# Side chain by side chain: a minibinder against a DUF433 protein

The starting design is a 92-residue minibinder with five β-strands, and it has no well-defined position on its target, a bacterial DUF433 domain-containing protein. All structures here are computer models, and every effect on binding is predicted from them rather than measured.

Target sequence: MSAFDWSDCPAVERVPGKVSGAWLFKDTRVPVKALFQNLEGGATVDEFLDWFPGVARAQVDAVLDHHCRP

Starting binder: DLPDGYSVELTVDVDEGGRMTFITLTVLKDGVPVDKGDLLIARRKDKVNALIFIGGLSEKSKEVVIKVANEIIEEYRKQGYEVIVRIFPDRQ

Here is the predicted structure of the unmutated complex.
């Protein structure tokens, strides 16, 4: 998978030294790509949030809205 | 076994709930750190989601990180967990 530019997304951040500098849901150590990997595997957003309890529903919504931008 | 002169140093951090474990795998060549990979373990009941991050590592370091990560994952399987493994080979 190629890197996606999340710099305009308010729900994510990249922090040096955290998870190899991966794009993370803000204030968590959960990579944004974990969402997409779980959805590709057939999980629902509700199931993802249960797996990764530090992530808020609003953060997932913001990420999905940003990902679908033209 | 790891390639000659290679070793891995693990740095482990667990959240308060014990639901997530963050493992940094520091790859050393002849005792000198040369690369770092990451293994994220998320647990839910009897299942584990294991995410392996190797983007940007040399090919040798990717091999080393995957081998050690798989050994860690196998310990979860021995404890009865169903482990779902995801590898992230590109920069995030």
């Amino acid at each position: 998978m190629s890197a996606f530019d999340w710099s305009d997304c308010p729900a994510v951040e990249r922090v040096p030294g955290k998870v190899s500098g991966a794009w993370l849901f803000k204030d968590t150590r959960v990579p944004v790509k974990a969402l997409f990997q779980n959805l590709e595997g057939g999980a629902t957003v509700d199931e993802f949030l249960d797996w990764f309890p530090g992530v808020a529903r609003a953060q997932v919504d913001a990420v999905l809205d940003h990902h679908c931008r033209p | 076994d790891l390639p000659d002169g290679y070793s891995v140093e693990l740095t482990v951090d667990v959240d308060e709930g014990g639901r997530m474990t963050f493992i940094t795998l520091t790859v050393l060549k002849d005792g000198v750190p040369v690369d770092k990979g990451d293994l994220l373990i998320a647990r839910r009941k009897d299942k584990v989601n294991a995410l392996i991050f190797i983007g940007g590592l040399s090919e040798k370091s990717k091999e080393v990180v995957i081998k050690v990560a798989n050994e860690i994952i196998e310990e979860y399987r021995k404890q009865g967990y169903e482990v779902i493994v995801r590898i992230f080979p590109d920069r995030q």

Each candidate is built on the current lead, the best design so far, and compared with it. The starting design is the first lead.

## 1. Positions 88 and 92

With leucine in place of Phe88 in strand 5 and tyrosine in place of Gln92 at the chain's end, the binder is predicted to bind about as tightly as before. It still has no reliable placement, so neither side chain can be assigned a partner. The current lead stays.

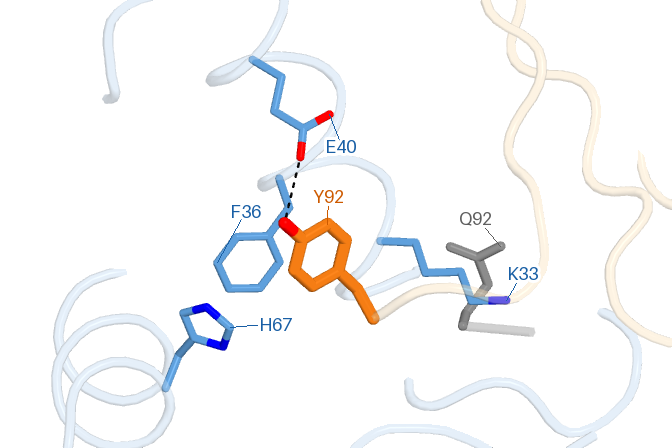
Tyrosine (orange) in place of Gln92 (gray), with the old binder laid onto the new pose and target Lys33, Phe36, Glu40 and His67 in blue. In every panel, a dashed line is a polar contact in that particular model; the text follows the consensus of the predictions, so the two can differ.

## 2. Position 91

Valine in place of Arg91 is expected to leave affinity essentially unchanged. This loop position trades a long, positive side chain for a small hydrophobic one that only grazes the target's Ser20. The substitution is not kept.

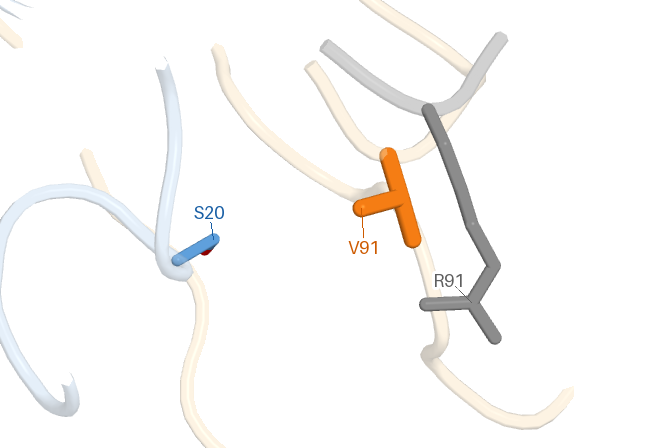
Valine in place of Arg91, with target Ser20.

## 3. Positions 43 and 90

Phenylalanine in place of Arg43 in strand 3, with methionine in place of the loop residue Asp90, makes little difference to predicted affinity. Both swap a charge for a hydrophobic group, but the binder's position remains uncertain, and both are dropped.

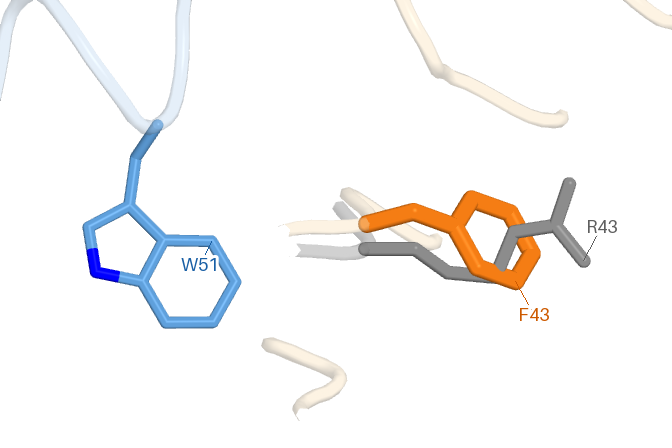
Phenylalanine in place of Arg43, with target Trp51.

## 4. Position 37

A candidate with proline in place of Gly37 is predicted to bind much as the current lead does. Proline restricts the backbone far more than glycine, yet at this spot in strand 3 it makes no consistent contact with the target. Glycine stays.

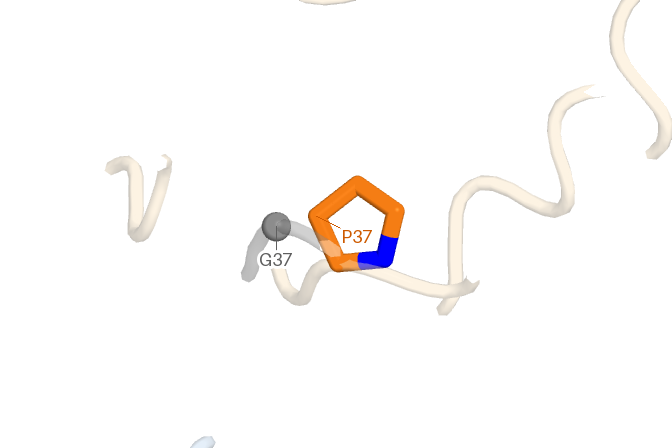
Proline in place of Gly37, with no target residue near enough to draw.

## 5. Positions 19 and 86

Proline in place of Arg19 and glutamine in place of Arg86 leave expected affinity about level. The pair removes positive charge from a loop and from strand 5 without giving the binder a definite placement. Both arginines are retained.

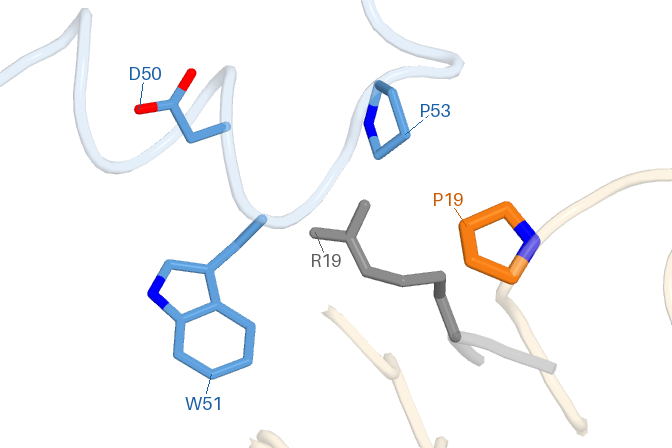
Proline in place of Arg19, with target Asp50, Trp51 and Pro53.

## 6. Positions 43 and 92

This candidate has alanine in place of Arg43 and methionine in place of Gln92, and no real change in binding is predicted. Ala43 brushes the target's Trp51. Met92 rests against target Lys33 and forms a backbone-to-backbone hydrogen bond with target Trp23, a bond that needs no particular side chain. These plausible contacts bring no advantage, so the current lead stands.

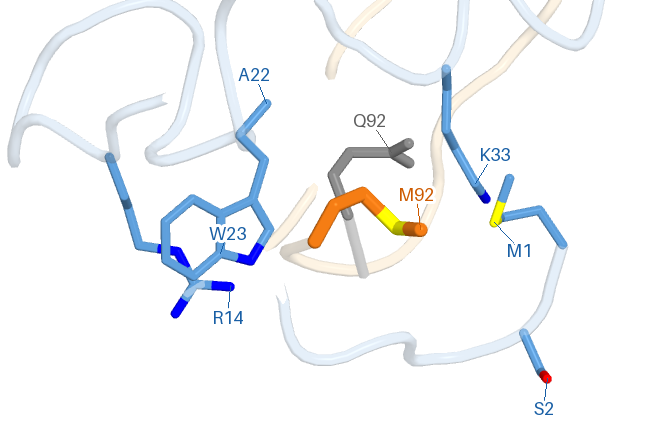
Methionine in place of Gln92, with target Met1, Ser2, Arg14, Ala22, Trp23 and Lys33.

## 7. Position 44

Histidine in place of Arg44 is expected neither to enhance nor to reduce affinity appreciably. It puts a shorter, mostly neutral ring on strand 3, but neither version docks clearly enough to compare contacts. Arginine remains.

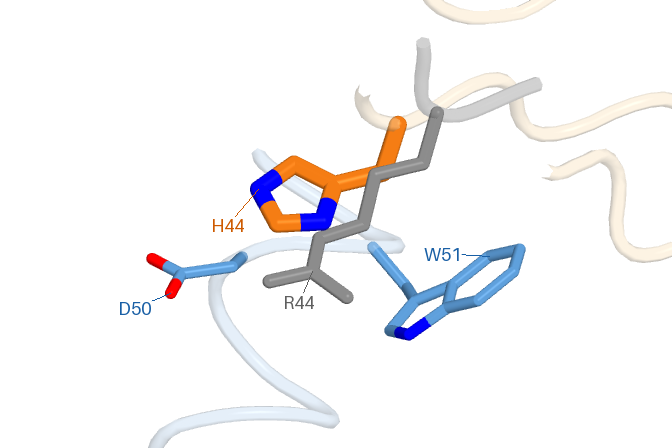
Histidine in place of Arg44, with target Asp50 and Trp51.

## 8. Position 88

With aspartate in place of Phe88, predicted binding is about the same. The new carboxylate on strand 5 lies against the target's Lys33 and forms a salt bridge with it. The charges match, but the cost of drawing them away from water may cancel the benefit. Phenylalanine is kept.

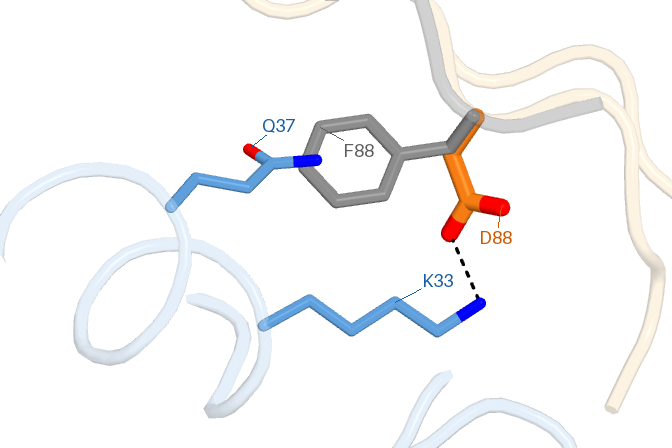
Aspartate in place of Phe88, with target Lys33 and Gln37.

## 9. Positions 42 and 53

Valine in place of Ala42 and leucine in place of Phe53 have little effect on expected affinity. Strand 3 gains bulk and strand 4 loses an aromatic ring, while the binder's location on the target stays unresolved. Neither substitution goes forward.

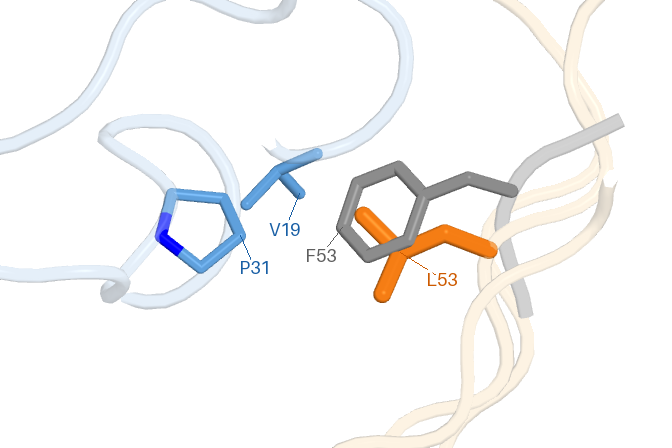
Leucine in place of Phe53, with target Val19 and Pro31.

## 10. Position 90

Histidine in place of Asp90 gives a candidate predicted to bind on a par with the current lead. Removing this negative charge from the terminal loop does not settle the binder's position, and the starting design remains the lead.

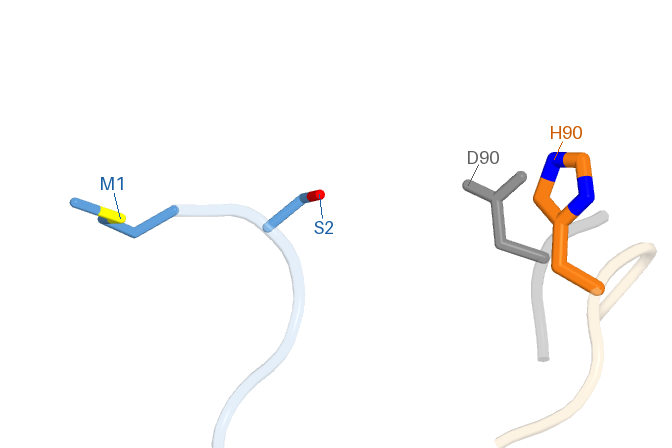
Histidine in place of Asp90, with target Met1 and Ser2.

## 11. Positions 17 and 91

With threonine in place of Gly17 and asparagine in place of Arg91, the binder is predicted to bind more tightly. It now has a defined placement, with both altered loops touching the target. Thr17 supplies a side chain where glycine had none and leans on the ring of target Pro53. Asn91 hydrogen-bonds to the backbone of target Ser20 and sits against target Ala22, a natural role for a short amide beside a loop.

The substitutions come together, so neither can take the credit alone. Both enter the current lead.

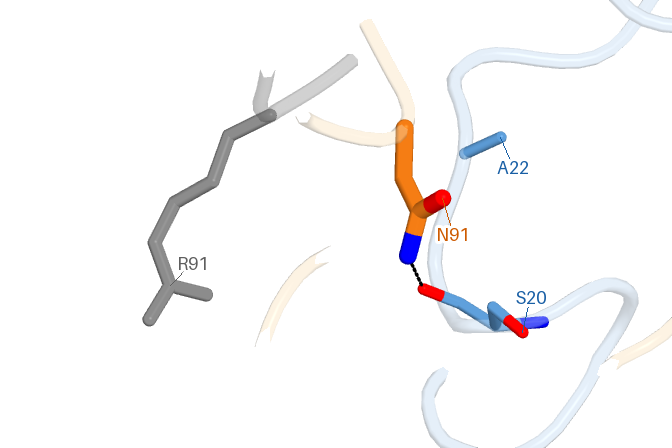
Asparagine in place of Arg91, with target Ser20 and Ala22.

## 12. Position 87

Arginine in place of Ile87 is expected to enhance affinity. Its own contacts do not explain why, since either residue at this strand 5 position only skims the target's Gln37. Elsewhere, the binder's Asn49 on strand 4 comes to rest against target Phe52, so the benefit may arise indirectly, from a shift in how the strands sit. Arg87 is carried forward.

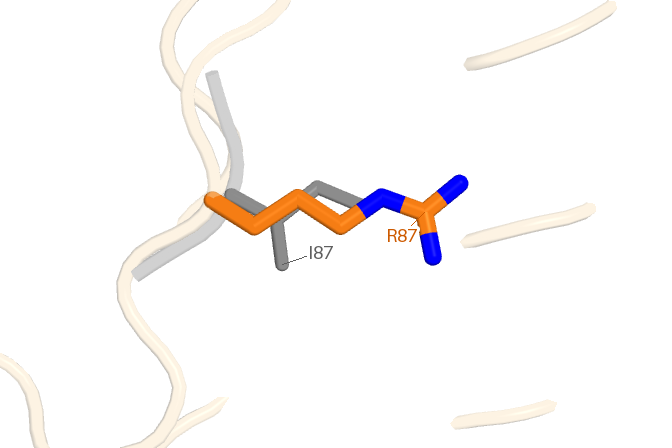
Arginine in place of Ile87, with no target residue near enough to draw.

## 13. Positions 44 and 49

A candidate with asparagine in place of Arg44 and serine in place of Asn49 is predicted to bind far more weakly. In the current lead, Arg44 stretches along the target's Glu47, Asp50 and Trp51, making a salt bridge to Asp50. The binder's Asn49 hydrogen-bonds to target Asn38 and lies against target Trp51 and Phe52.

With both side chains shortened and the charge gone, the binder no longer has a dependable placement. This region probably helps anchor it, though the loss cannot be divided between the substitutions. Both are rejected.

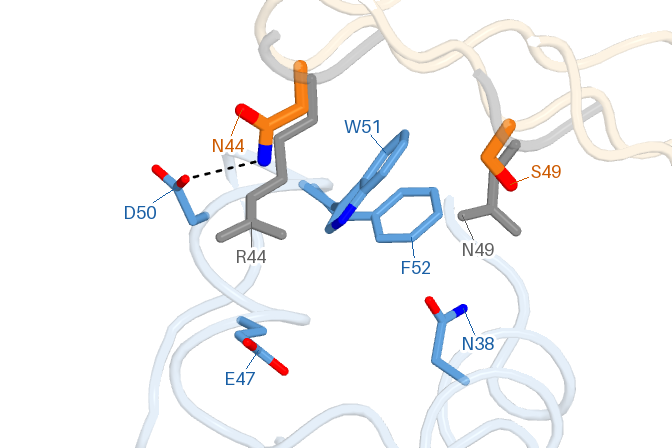
Asparagine in place of Arg44 and serine in place of Asn49, with target Asn38, Glu47, Asp50, Trp51 and Phe52.

## 14. Position 44

Histidine in place of Arg44, now in a lead carrying Thr17, Arg87 and Asn91, is expected to reduce affinity. The ring still meets the target's Trp51 but gives up the contact with Glu47 and the salt bridge to Asp50. The losses spread: binder Arg19 loses its own salt bridge to target Asp50, and binder Asn49 parts from target Asn38 and Phe52.

Arginine's reach and charge appear to suit this acidic stretch of helix. The same substitution was neutral in candidate 7, perhaps because that binder had no settled interface to disturb. Arg44 stays.

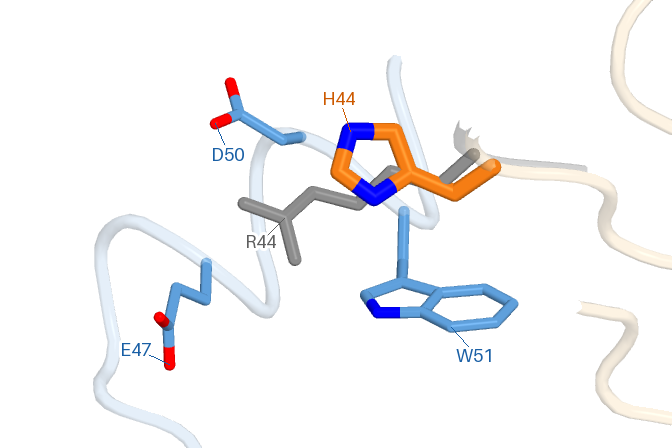
Histidine in place of Arg44, with target Glu47, Asp50 and Trp51.

## 15. Position 49

With glutamine in place of Asn49, the design is predicted to bind far more tightly. The partners of this strand 4 residue are the same before and after: a hydrogen bond to the target's Asn38 and close contact with its Trp51 and Phe52.

The contacts alone therefore do not account for so large a gain. Glutamine keeps the amide and adds a methylene, which may allow a more relaxed hydrogen bond and a closer fit against the aromatic rings. This candidate becomes the current lead.

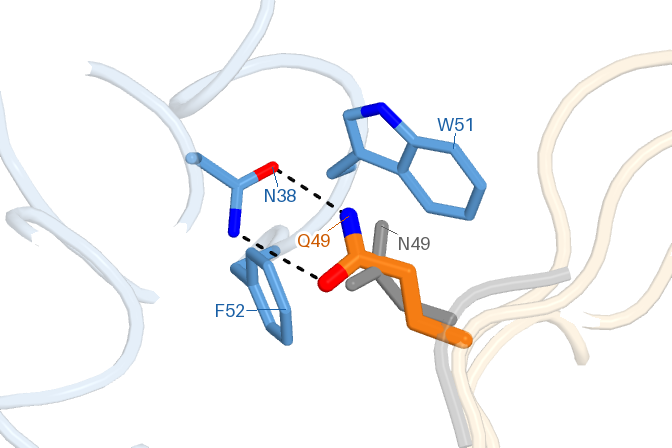
Glutamine in place of Asn49, with target Asn38, Trp51 and Phe52.

## 16. Position 13

Tryptophan in place of Asp13 is expected to reduce affinity. Aspartate, on strand 1, forms a salt bridge with Arg29 in a target loop. Tryptophan lies against that arginine but cannot balance its charge, which is the likely cost. The binder's Asn91 picks up contact with target Ala22, evidently too little to compensate, and Asp13 is retained.

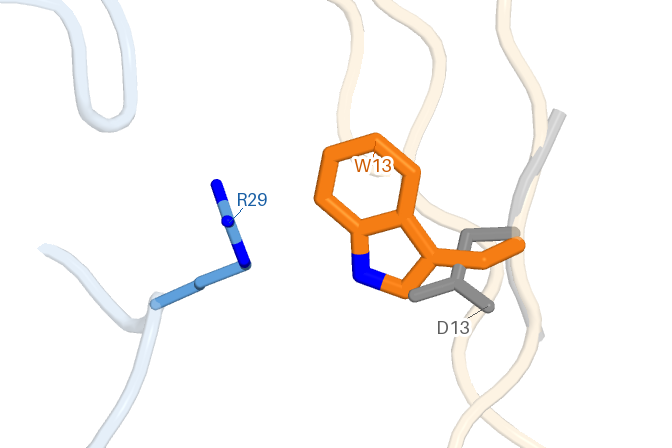
Tryptophan in place of Asp13, with target Arg29.

## 17. Position 53

With leucine in place of Phe53 as its only substitution, this candidate is predicted to bind more weakly. From strand 4, the phenylalanine covers the target's Val19, Ser20, Ala22 and Pro31. Leucine keeps Val19 and Pro31 and makes a backbone hydrogen bond to Ser20, but no longer packs against Ser20 or Ala22.

The surroundings shift too. Binder Leu51, Arg86 and Phe88 gain contact with target Phe52, Asn38 and Ala34 respectively, while binder Met20 and Arg44 lose their packing against target Val30 and Asp50. A broad, flat ring seems to fit this loop surface better, a preference that the unsettled binder in candidate 9 may have masked. Phe53 stays.

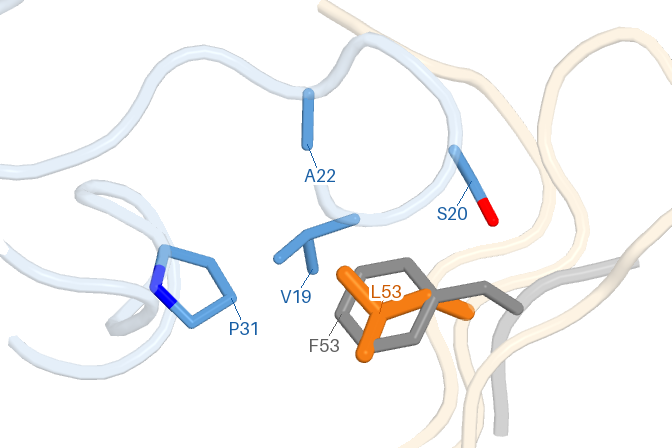
Leucine in place of Phe53, with target Val19, Ser20, Ala22 and Pro31.

## 18. Position 22

Aspartate in place of Phe22 is expected to reduce affinity sharply. Phenylalanine, on strand 2, lies against the target's Arg29, and aspartate keeps that contact while adding a salt bridge. Binder Asp38 and Asp90 also gain salt bridges, to target Arg29 and Lys33 respectively, and binder Leu51 reaches target Phe52.

In exchange, binder Asp13 loses its bridge to Arg29, and binder Arg19 and Met20 come away from target Pro53 and Val30. The new carboxylate may compete with Asp13 while removing a hydrophobic surface that supports the nearby packing. The substitution is discarded.

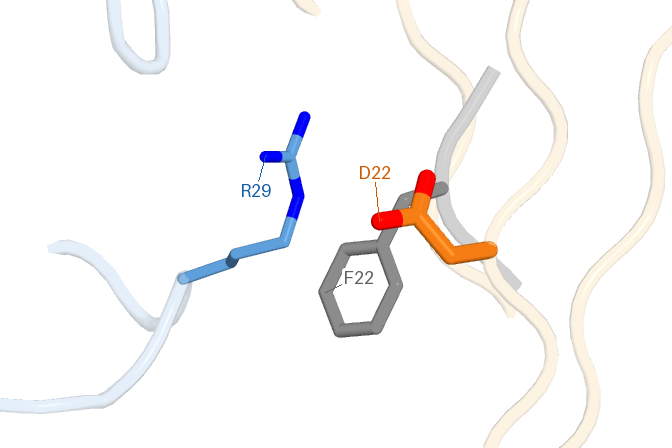
Aspartate in place of Phe22, with target Arg29.

## The resulting design

Candidate 15 is the best overall and is predicted to bind far more tightly than the starting design, with a well-defined modelled interface. It carries threonine in place of Gly17, glutamine in place of Asn49, arginine in place of Ile87 and asparagine in place of Arg91.

Final binder: DLPDGYSVELTVDVDETGRMTFITLTVLKDGVPVDKGDLLIARRKDKVQALIFIGGLSEKSKEVVIKVANEIIEEYRKQGYEVIVRRFPDNQ

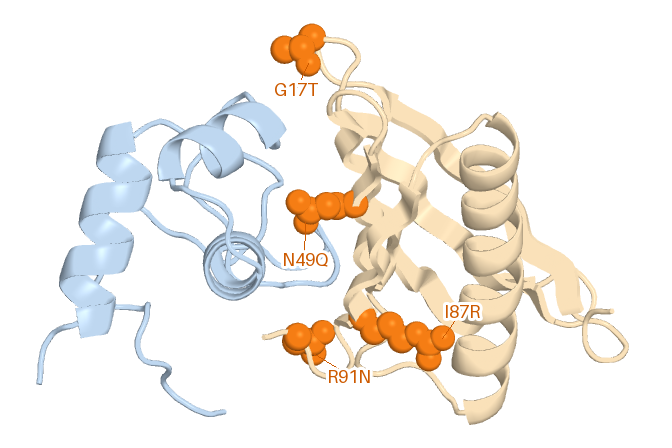
The whole final complex, with the target in pale blue, the binder in pale orange and side chains that differ from the start as orange spheres.

## What this target wants from a binder

Around the target's Trp51 and Phe52, the predictions favor long side chains that can lie along an aromatic surface and end in a polar bond. Glutamine at binder position 49 reaches target Asn38 and is strongly preferred to asparagine, while arginine at 44 pairs with target Asp50. Binder Ala42 and Lys47 also line this patch, and Thr17, Arg19 and Met20 gather around target Pro53, with Arg19 bridging to Asp50 as well.

Against the target's loops, the predictions favor aromatic rings and a well-placed acid. Binder Phe53 spans target Val19, Ser20, Ala22 and Pro31, joined by packing from binder Leu40 and Leu51 and by hydrogen bonds from binder Asp38 to Ser20. Target Arg29 is best served, among the variants tried, by aspartate at binder position 13 and phenylalanine at 22.

On strand 5, binder Arg86 and Phe88 meet the target's helix around Gln37, though neither was varied once the interface had settled. Arg87 is favored for reasons that seem indirect, and Thr17 and Asn91 are supported only as a pair.

The predictions argue against shortening and neutralizing Arg44, especially while also shortening residue 49, and against trading Phe53 for leucine or Asp13 for a bulky aromatic. They also weigh heavily against an acid at position 22, where added salt bridges do not make up for the loss of the ring.